Target, the anti-sigma F factor antagonist from Oscillospiraceae (possibly one domain of it): MEISVLIKNKTLIVSLTGELDHHSAKEVKDMVEEVIKNRGVKNLIFDFSKLSFMDSSGIGVVIGRYKLITAMGGNVAIVSCSRNIDRLLKMSGITKLIATYDSLKGALKTIQEEIS

Starting antibody Fv: VH: QVQLQQSDAELVKPGASVKISCKASGYTFEYFAMHWAKQKPEQGLEWIGYIWPIVGRTKYNEKFKGKATLTADKSSSTAYMQLNSLTSEDSAVYFCKRADGDHWGQGTTLTVSS VL: DIQMTQSPASLSVSVGETVTITCRASENIFNALAWYQQKQGKSPQLLVYAASKLADGVPSRFSGSGSGTQYSLKINSLQSEDFGSYYCQHTYGESYTFGGGTRLEIK

The site centres on the target's N-terminus, M1, and the strand that follows, E2 to I7. On one side lie a helix bearing E27, M31, E34 and V35, and the nearby R39. On the other are S15 and T17, a loop from G18 to H23, and a loop from S49 to F53. The heavy chain covers the strand and helix, while the light chain meets M1 and both loops.

Antibody residues carry the prefix H: or L: and are numbered sequentially along each chain; unprefixed residues belong to the target. Each variant is made from, and compared with, the best design so far, called the working design. Every structure and binding effect described here is computed, not measured.

## Variant 1: L:T91L

L:T91L, in CDR-L3, is predicted to destabilize the complex severely. The original threonine makes a main-chain hydrogen bond with the backbone of M1, whereas the variant cannot be placed reliably on the target. Leucine has the same backbone groups, so that bond alone does not explain the loss. Its larger side chain may crowd the loop.

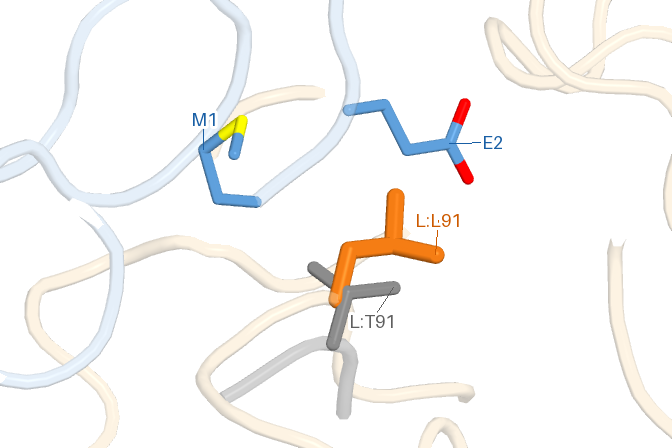
L:T91L near target M1 and E2, overlaid on the earlier design's pose, with the old side chain gray, the new one orange and target residues blue. Only one of the repeated predictions is pictured each time, with dashes for its possible hydrogen bonds; the description keeps to bonds found in a majority of the models.

## Variant 2: H:I54F and L:A32P

Together, H:I54F in CDR-H2 and L:A32P in CDR-L1 are predicted to be strongly deleterious. H:I54 rests against V35 and R39, and L:A32 only grazes G18, E19 and S52. With both replaced, no dependable binding mode emerges. The ring may be too bulky for the helix surface, or proline may distort CDR-L1.

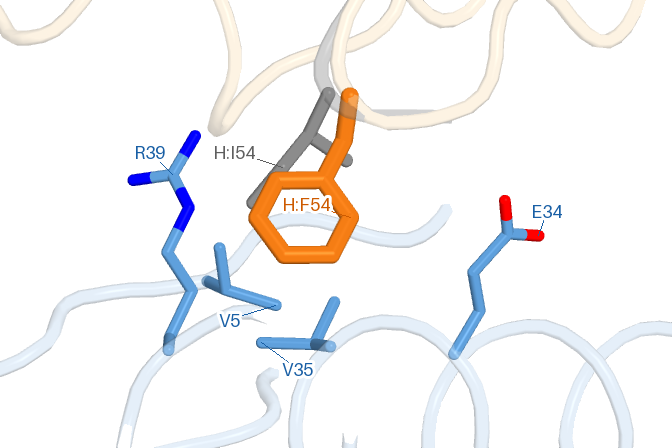
H:I54F beside target V5, E34, V35 and R39, superimposed on the earlier design's pose.

## Variant 3: L:K53W and L:Y96F

Combining L:K53W in CDR-L2 with L:Y96F in CDR-L3 is predicted to destabilize the complex greatly. Both original side chains hydrogen-bond to target backbone, L:K53 at S49 and L:Y96 at M1. The edits remove the amine and hydroxyl responsible, and the variant's placement becomes uncertain. Either loss could be the cause.

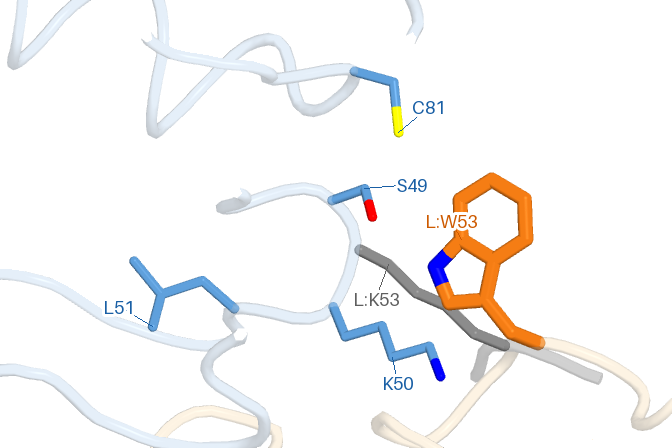
L:K53W with target S49, K50, L51 and C81, laid over the earlier design's pose.

## Variant 4: H:Y31P

The CDR-H1 edit H:Y31P is predicted to be highly deleterious. The tyrosine pairs its backbone with that of V5 and lies against V5, L6 and I7. Proline gives up the aromatic ring and the backbone NH and restricts the loop's shape, which plausibly explains why no convincing complex is found.

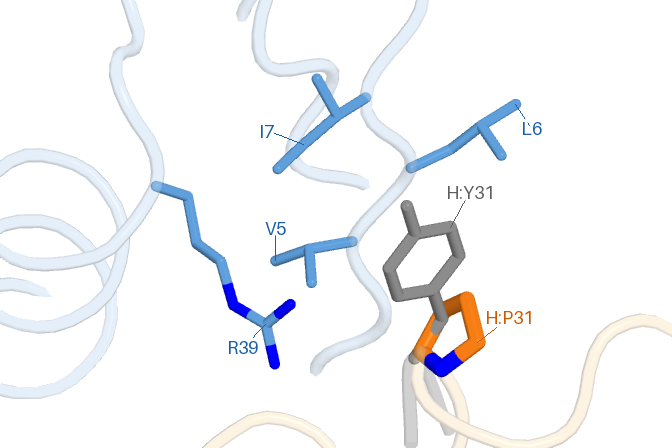
H:Y31P next to target V5, L6, I7 and R39.

## Variant 5: H:F32Y

One position along, H:F32Y is predicted to destabilize the complex sharply. The phenylalanine sits against S4, and the tyrosine variant has no reliable pose. The edit adds only a hydroxyl, and the contacts do not account for so large an effect.

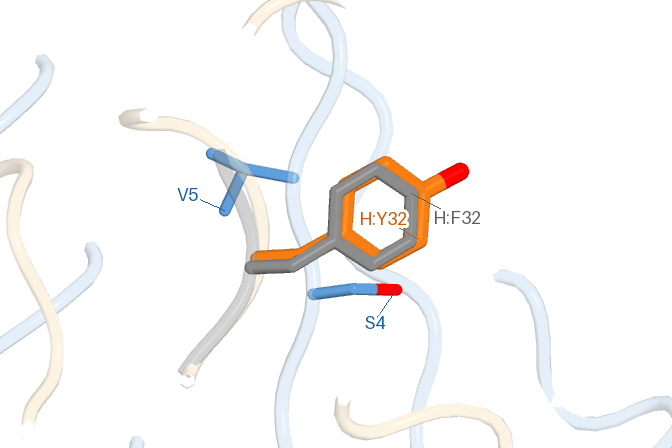
H:F32Y alongside target S4 and V5.

## Variant 6: L:F30Y and L:Y92K

The pairing of L:F30Y in CDR-L1 with L:Y92K in CDR-L3 is predicted to be strongly deleterious. L:F30 leans on F53 and hydrogen-bonds to S52 through its backbone. L:Y92 covers E19 and H23 and hydrogen-bonds to D21 and H23. The variant finds no settled position. Lysine might seem suited to the acidic E19 and D21, but it cannot reproduce a flat ring, and the hydroxyl added at L:30 may also contribute.

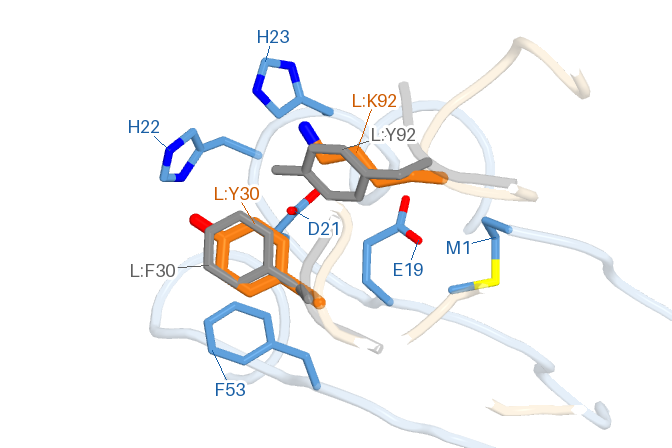
L:Y92K and L:F30Y among target M1, E19, D21, H22, H23 and F53.

## Variant 7: H:A99S

In CDR-H3, H:A99S is predicted to destabilize the complex severely. The alanine only brushes E2, yet the serine variant lacks a credible pose, a result the contacts leave unexplained. The starting design is still the working design.

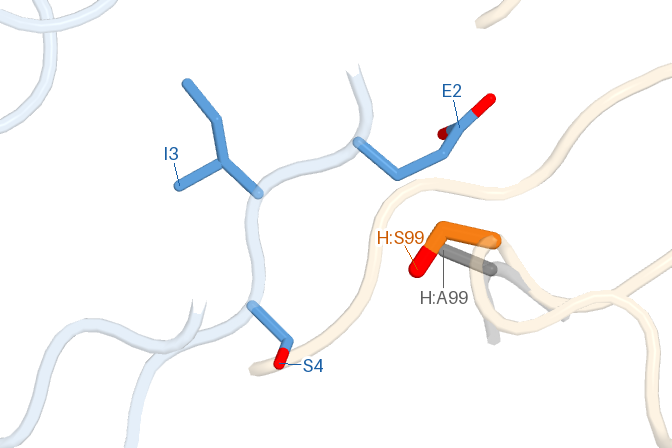
H:A99S close to target E2, I3 and S4.

## Variant 8: H:F32Y and L:F30H

H:F32Y returns alongside L:F30H, and the pair is predicted to stabilize the complex. H:Y32 lies against S4 as phenylalanine does, and L:H30 keeps the contact with F53, though not the backbone bond to S52. Elsewhere, L:Y96 gains contact with E2 as H:H35 loses it. The H:K59 salt bridge with E27 and the H:D100 bond to S4 disappear, and L:E94 approaches the like-charged E27.

These shifts offer no clear reason for the gain. Comparison with variant 5 shows that L:F30H makes the difference when H:Y32 is present, but its effect alone is untested. Both edits enter the working design.

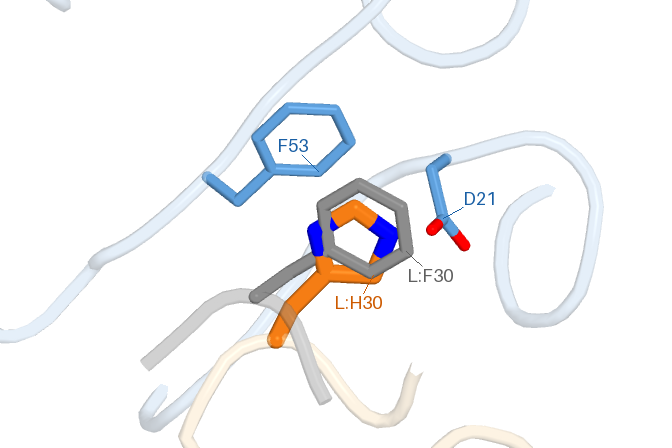
L:F30H with target D21 and F53.

## Variant 9: H:D100A and L:Y96G

H:D100A in CDR-H3, made with L:Y96G, is predicted to be deleterious. The aspartate forms a salt bridge with K50 but sits close to the negative E2. Alanine removes attraction and repulsion alike, keeping the backbone bond to E2. Glycine at L:96 gives up both the bond to M1 and the packing against E2. H:W52 gains contact with S4, apparently too little to compensate, and neither edit is kept.

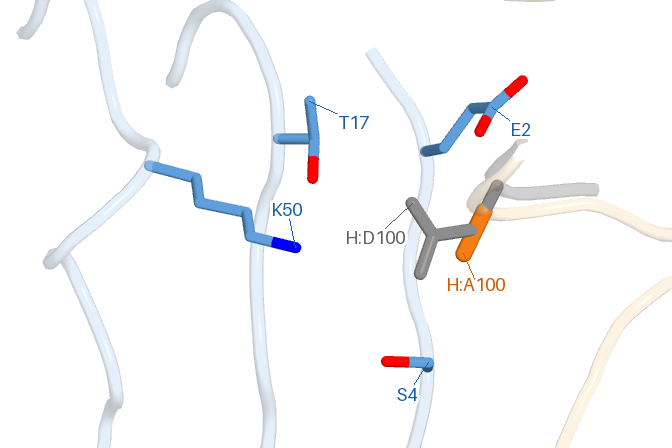
H:D100A amid target E2, S4, T17 and K50.

## Variant 10: L:G93P and L:Y96N

Two CDR-L3 edits, L:G93P and L:Y96N, are predicted to destabilize the complex greatly. The backbone of L:G93 hydrogen-bonds to E19, and L:Y96 reaches M1 and E2. The variant yields no trustworthy arrangement. Proline may forbid a conformation that glycine allows, and asparagine may be too short to replace tyrosine.

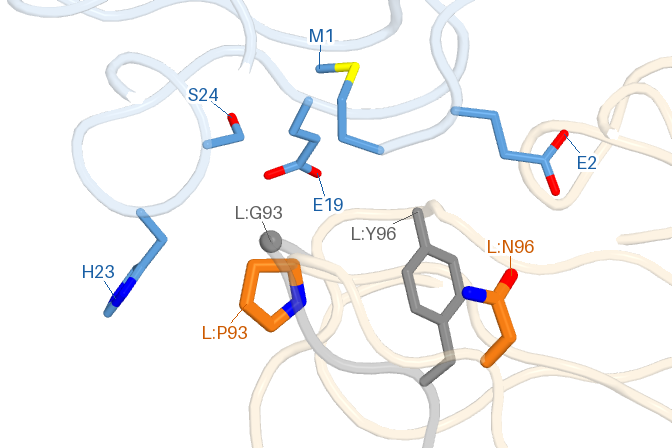
L:G93P and L:Y96N near target M1, E2, E19, H23 and S24.

## Variant 11: H:Y31D and L:E27G

With H:Y31D and the CDR-L1 edit L:E27G, the change is predicted to be highly deleterious. H:Y31 pairs with the V5 backbone and covers V5 and L6, while L:E27 hardly reaches H23. No reliable complex results. Aspartate retains a backbone NH but offers a charge to a hydrophobic surface. Taken with variant 4, this suggests that the ring matters, although the glycine could share responsibility.

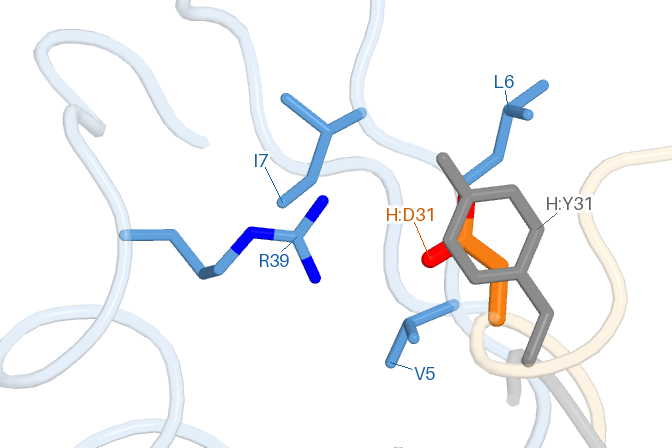
H:Y31D facing target V5, L6, I7 and R39.

## Variant 12: H:W52F and H:D100N

H:W52F in CDR-H2, combined with H:D100N, is predicted to stabilize the complex substantially. Phenylalanine keeps tryptophan's contacts with I3, V5 and M31, trading V35 for S4. Asparagine gives up the K50 salt bridge but ends the repulsion with E2. It retains the backbone bond to E2, nestles against E2, I3 and S4, and hydrogen-bonds to S4, T17 and the backbone of S15.

Around them, H:A33 pairs its backbone with that of I3, H:V55 meets M31, and H:K59 regains its salt bridge with E27. L:E94 moves away from E27, and L:Y96 loses contact with E2. A neutral amide, able to donate and accept hydrogen bonds, plausibly suits this polar patch better than a carboxylate, but the smaller ring at H:52 may contribute too. Both edits are carried forward.

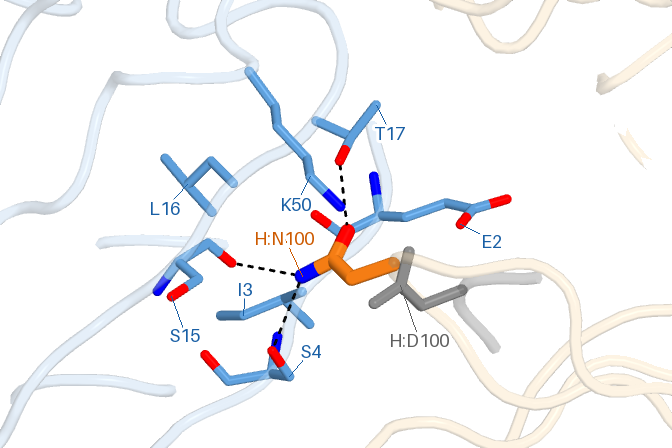
H:D100N surrounded by target E2, I3, S4, S15, L16, T17 and K50.

## Variant 13: H:Y32H and H:N100F

Introducing H:Y32H and H:N100F is predicted to be strongly deleterious. Histidine makes only glancing contact with S4. Phenylalanine covers E2, I3, S4 and T17 and keeps the backbone bond to E2, but cannot make asparagine's side-chain hydrogen bonds. The H:A33 pairing with I3, the H:K97 salt bridge with E2 and the L:H30 backbone bond to S52, regained in the working design, all vanish. H:V55 gains contact with V35 and H:R57 a salt bridge with D30, but these seem a poor exchange for polar bonds along the strand.

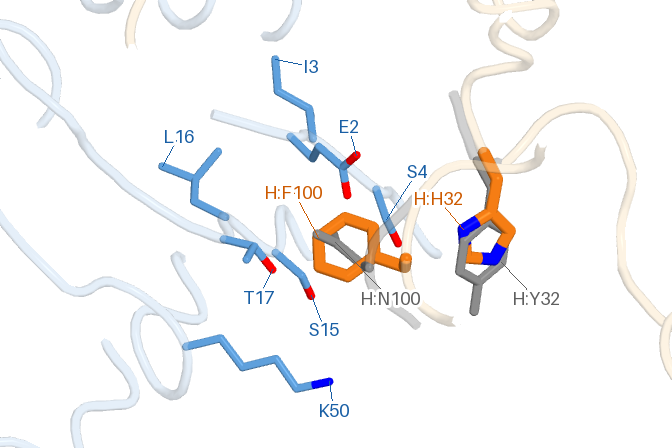
H:N100F and H:Y32H with target E2, I3, S4, S15, L16, T17 and K50.

## Variant 14: H:A33Q

On its own, H:A33Q in CDR-H1 is predicted to be beneficial. Glutamine preserves alanine's backbone pairing with I3, adds a side-chain hydrogen bond to the I3 backbone, and lies against E2 and I3. H:A99 now contacts E2, and H:R57 shifts from M31 to D30, while H:K59 loses its salt bridge with E27 and H:N100 its contact with I3. The longer amide probably helps by engaging more of the exposed strand. It joins the working design.

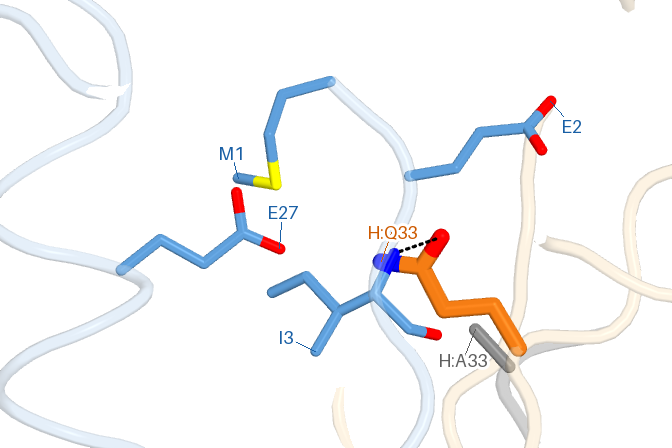
H:A33Q beside target M1, E2, I3 and E27.

## Variant 15: H:Y32I

H:Y32I is predicted to be neutral. Isoleucine rests on S4 as tyrosine does. H:N100 gains packing against T17 but loses its contact with the E2 side chain and its bond to S4, and H:A99 slips away from E2. An aromatic ring appears unnecessary here in this background. The working design keeps tyrosine.

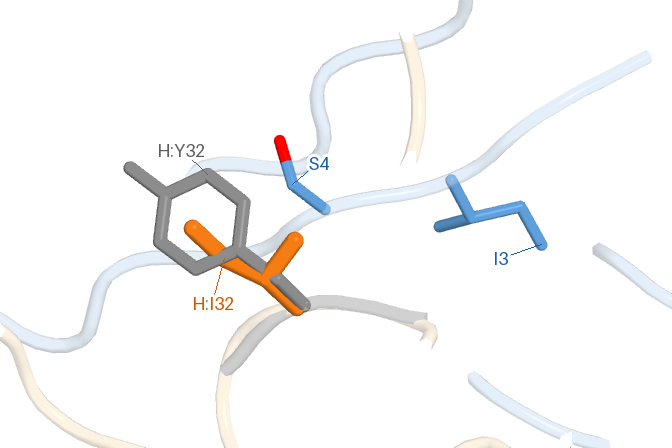
H:Y32I next to target I3 and S4.

## The final design

The best design overall is variant 14, which carries H:F32Y, H:A33Q, H:W52F, H:D100N and L:F30H. Its interface is modelled with confidence, and its complex is predicted to be much more stable than the starting one.

Final sequence: VH: QVQLQQSDAELVKPGASVKISCKASGYTFEYYQMHWAKQKPEQGLEWIGYIFPIVGRTKYNEKFKGKATLTADKSSSTAYMQLNSLTSEDSAVYFCKRANGDHWGQGTTLTVSS VL: DIQMTQSPASLSVSVGETVTITCRASENIHNALAWYQQKQGKSPQLLVYAASKLADGVPSRFSGSGSGTQYSLKINSLQSEDFGSYYCQHTYGESYTFGGGTRLEIK

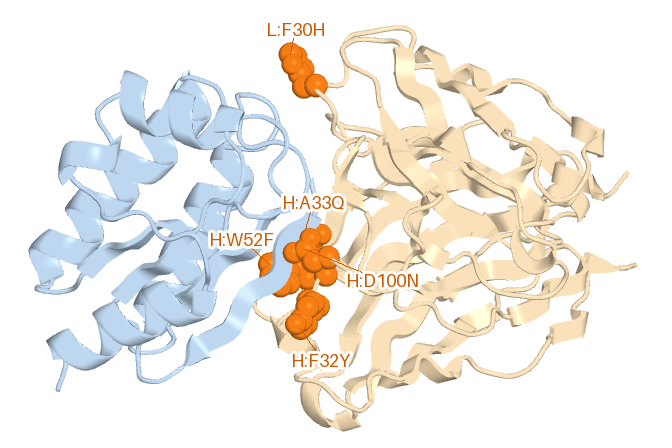
The whole final complex, with the target pale blue, the binder pale orange and side chains that differ from the start as orange spheres.

## What this target wants from a binder

The predictions favor a binder that follows the target's N-terminal segment with backbone hydrogen bonds: L:T91 to M1, H:N100 to E2, H:Q33 to I3 and H:Y31 to V5. Neutral amides suit the polar surroundings, with glutamine at H:33 the only gain traced to a lone edit and asparagine at H:100 reaching S4, S15 and T17. H:K97 supplies a countercharge for E2.

The favored design places aromatic rings at H:31 and H:52 over the hydrophobic I3, V5, L6, I7 and M31, and keeps isoleucine at H:54 against V35. H:32 accepts tyrosine or isoleucine in the improved background. On the light chain, the predictions favor retaining tyrosines at L:92 and L:96, lysine at L:53 and glycine at L:93, with histidine at L:30 against F53 when H:32 is tyrosine.

They argue against proline in the contacting loops, leucine at L:91, serine at H:99, and replacing hydrogen-bonding side chains with purely hydrophobic ones. Many of these warnings come from paired edits, and H:F32Y shows that the same edit can fare very differently depending on its partner.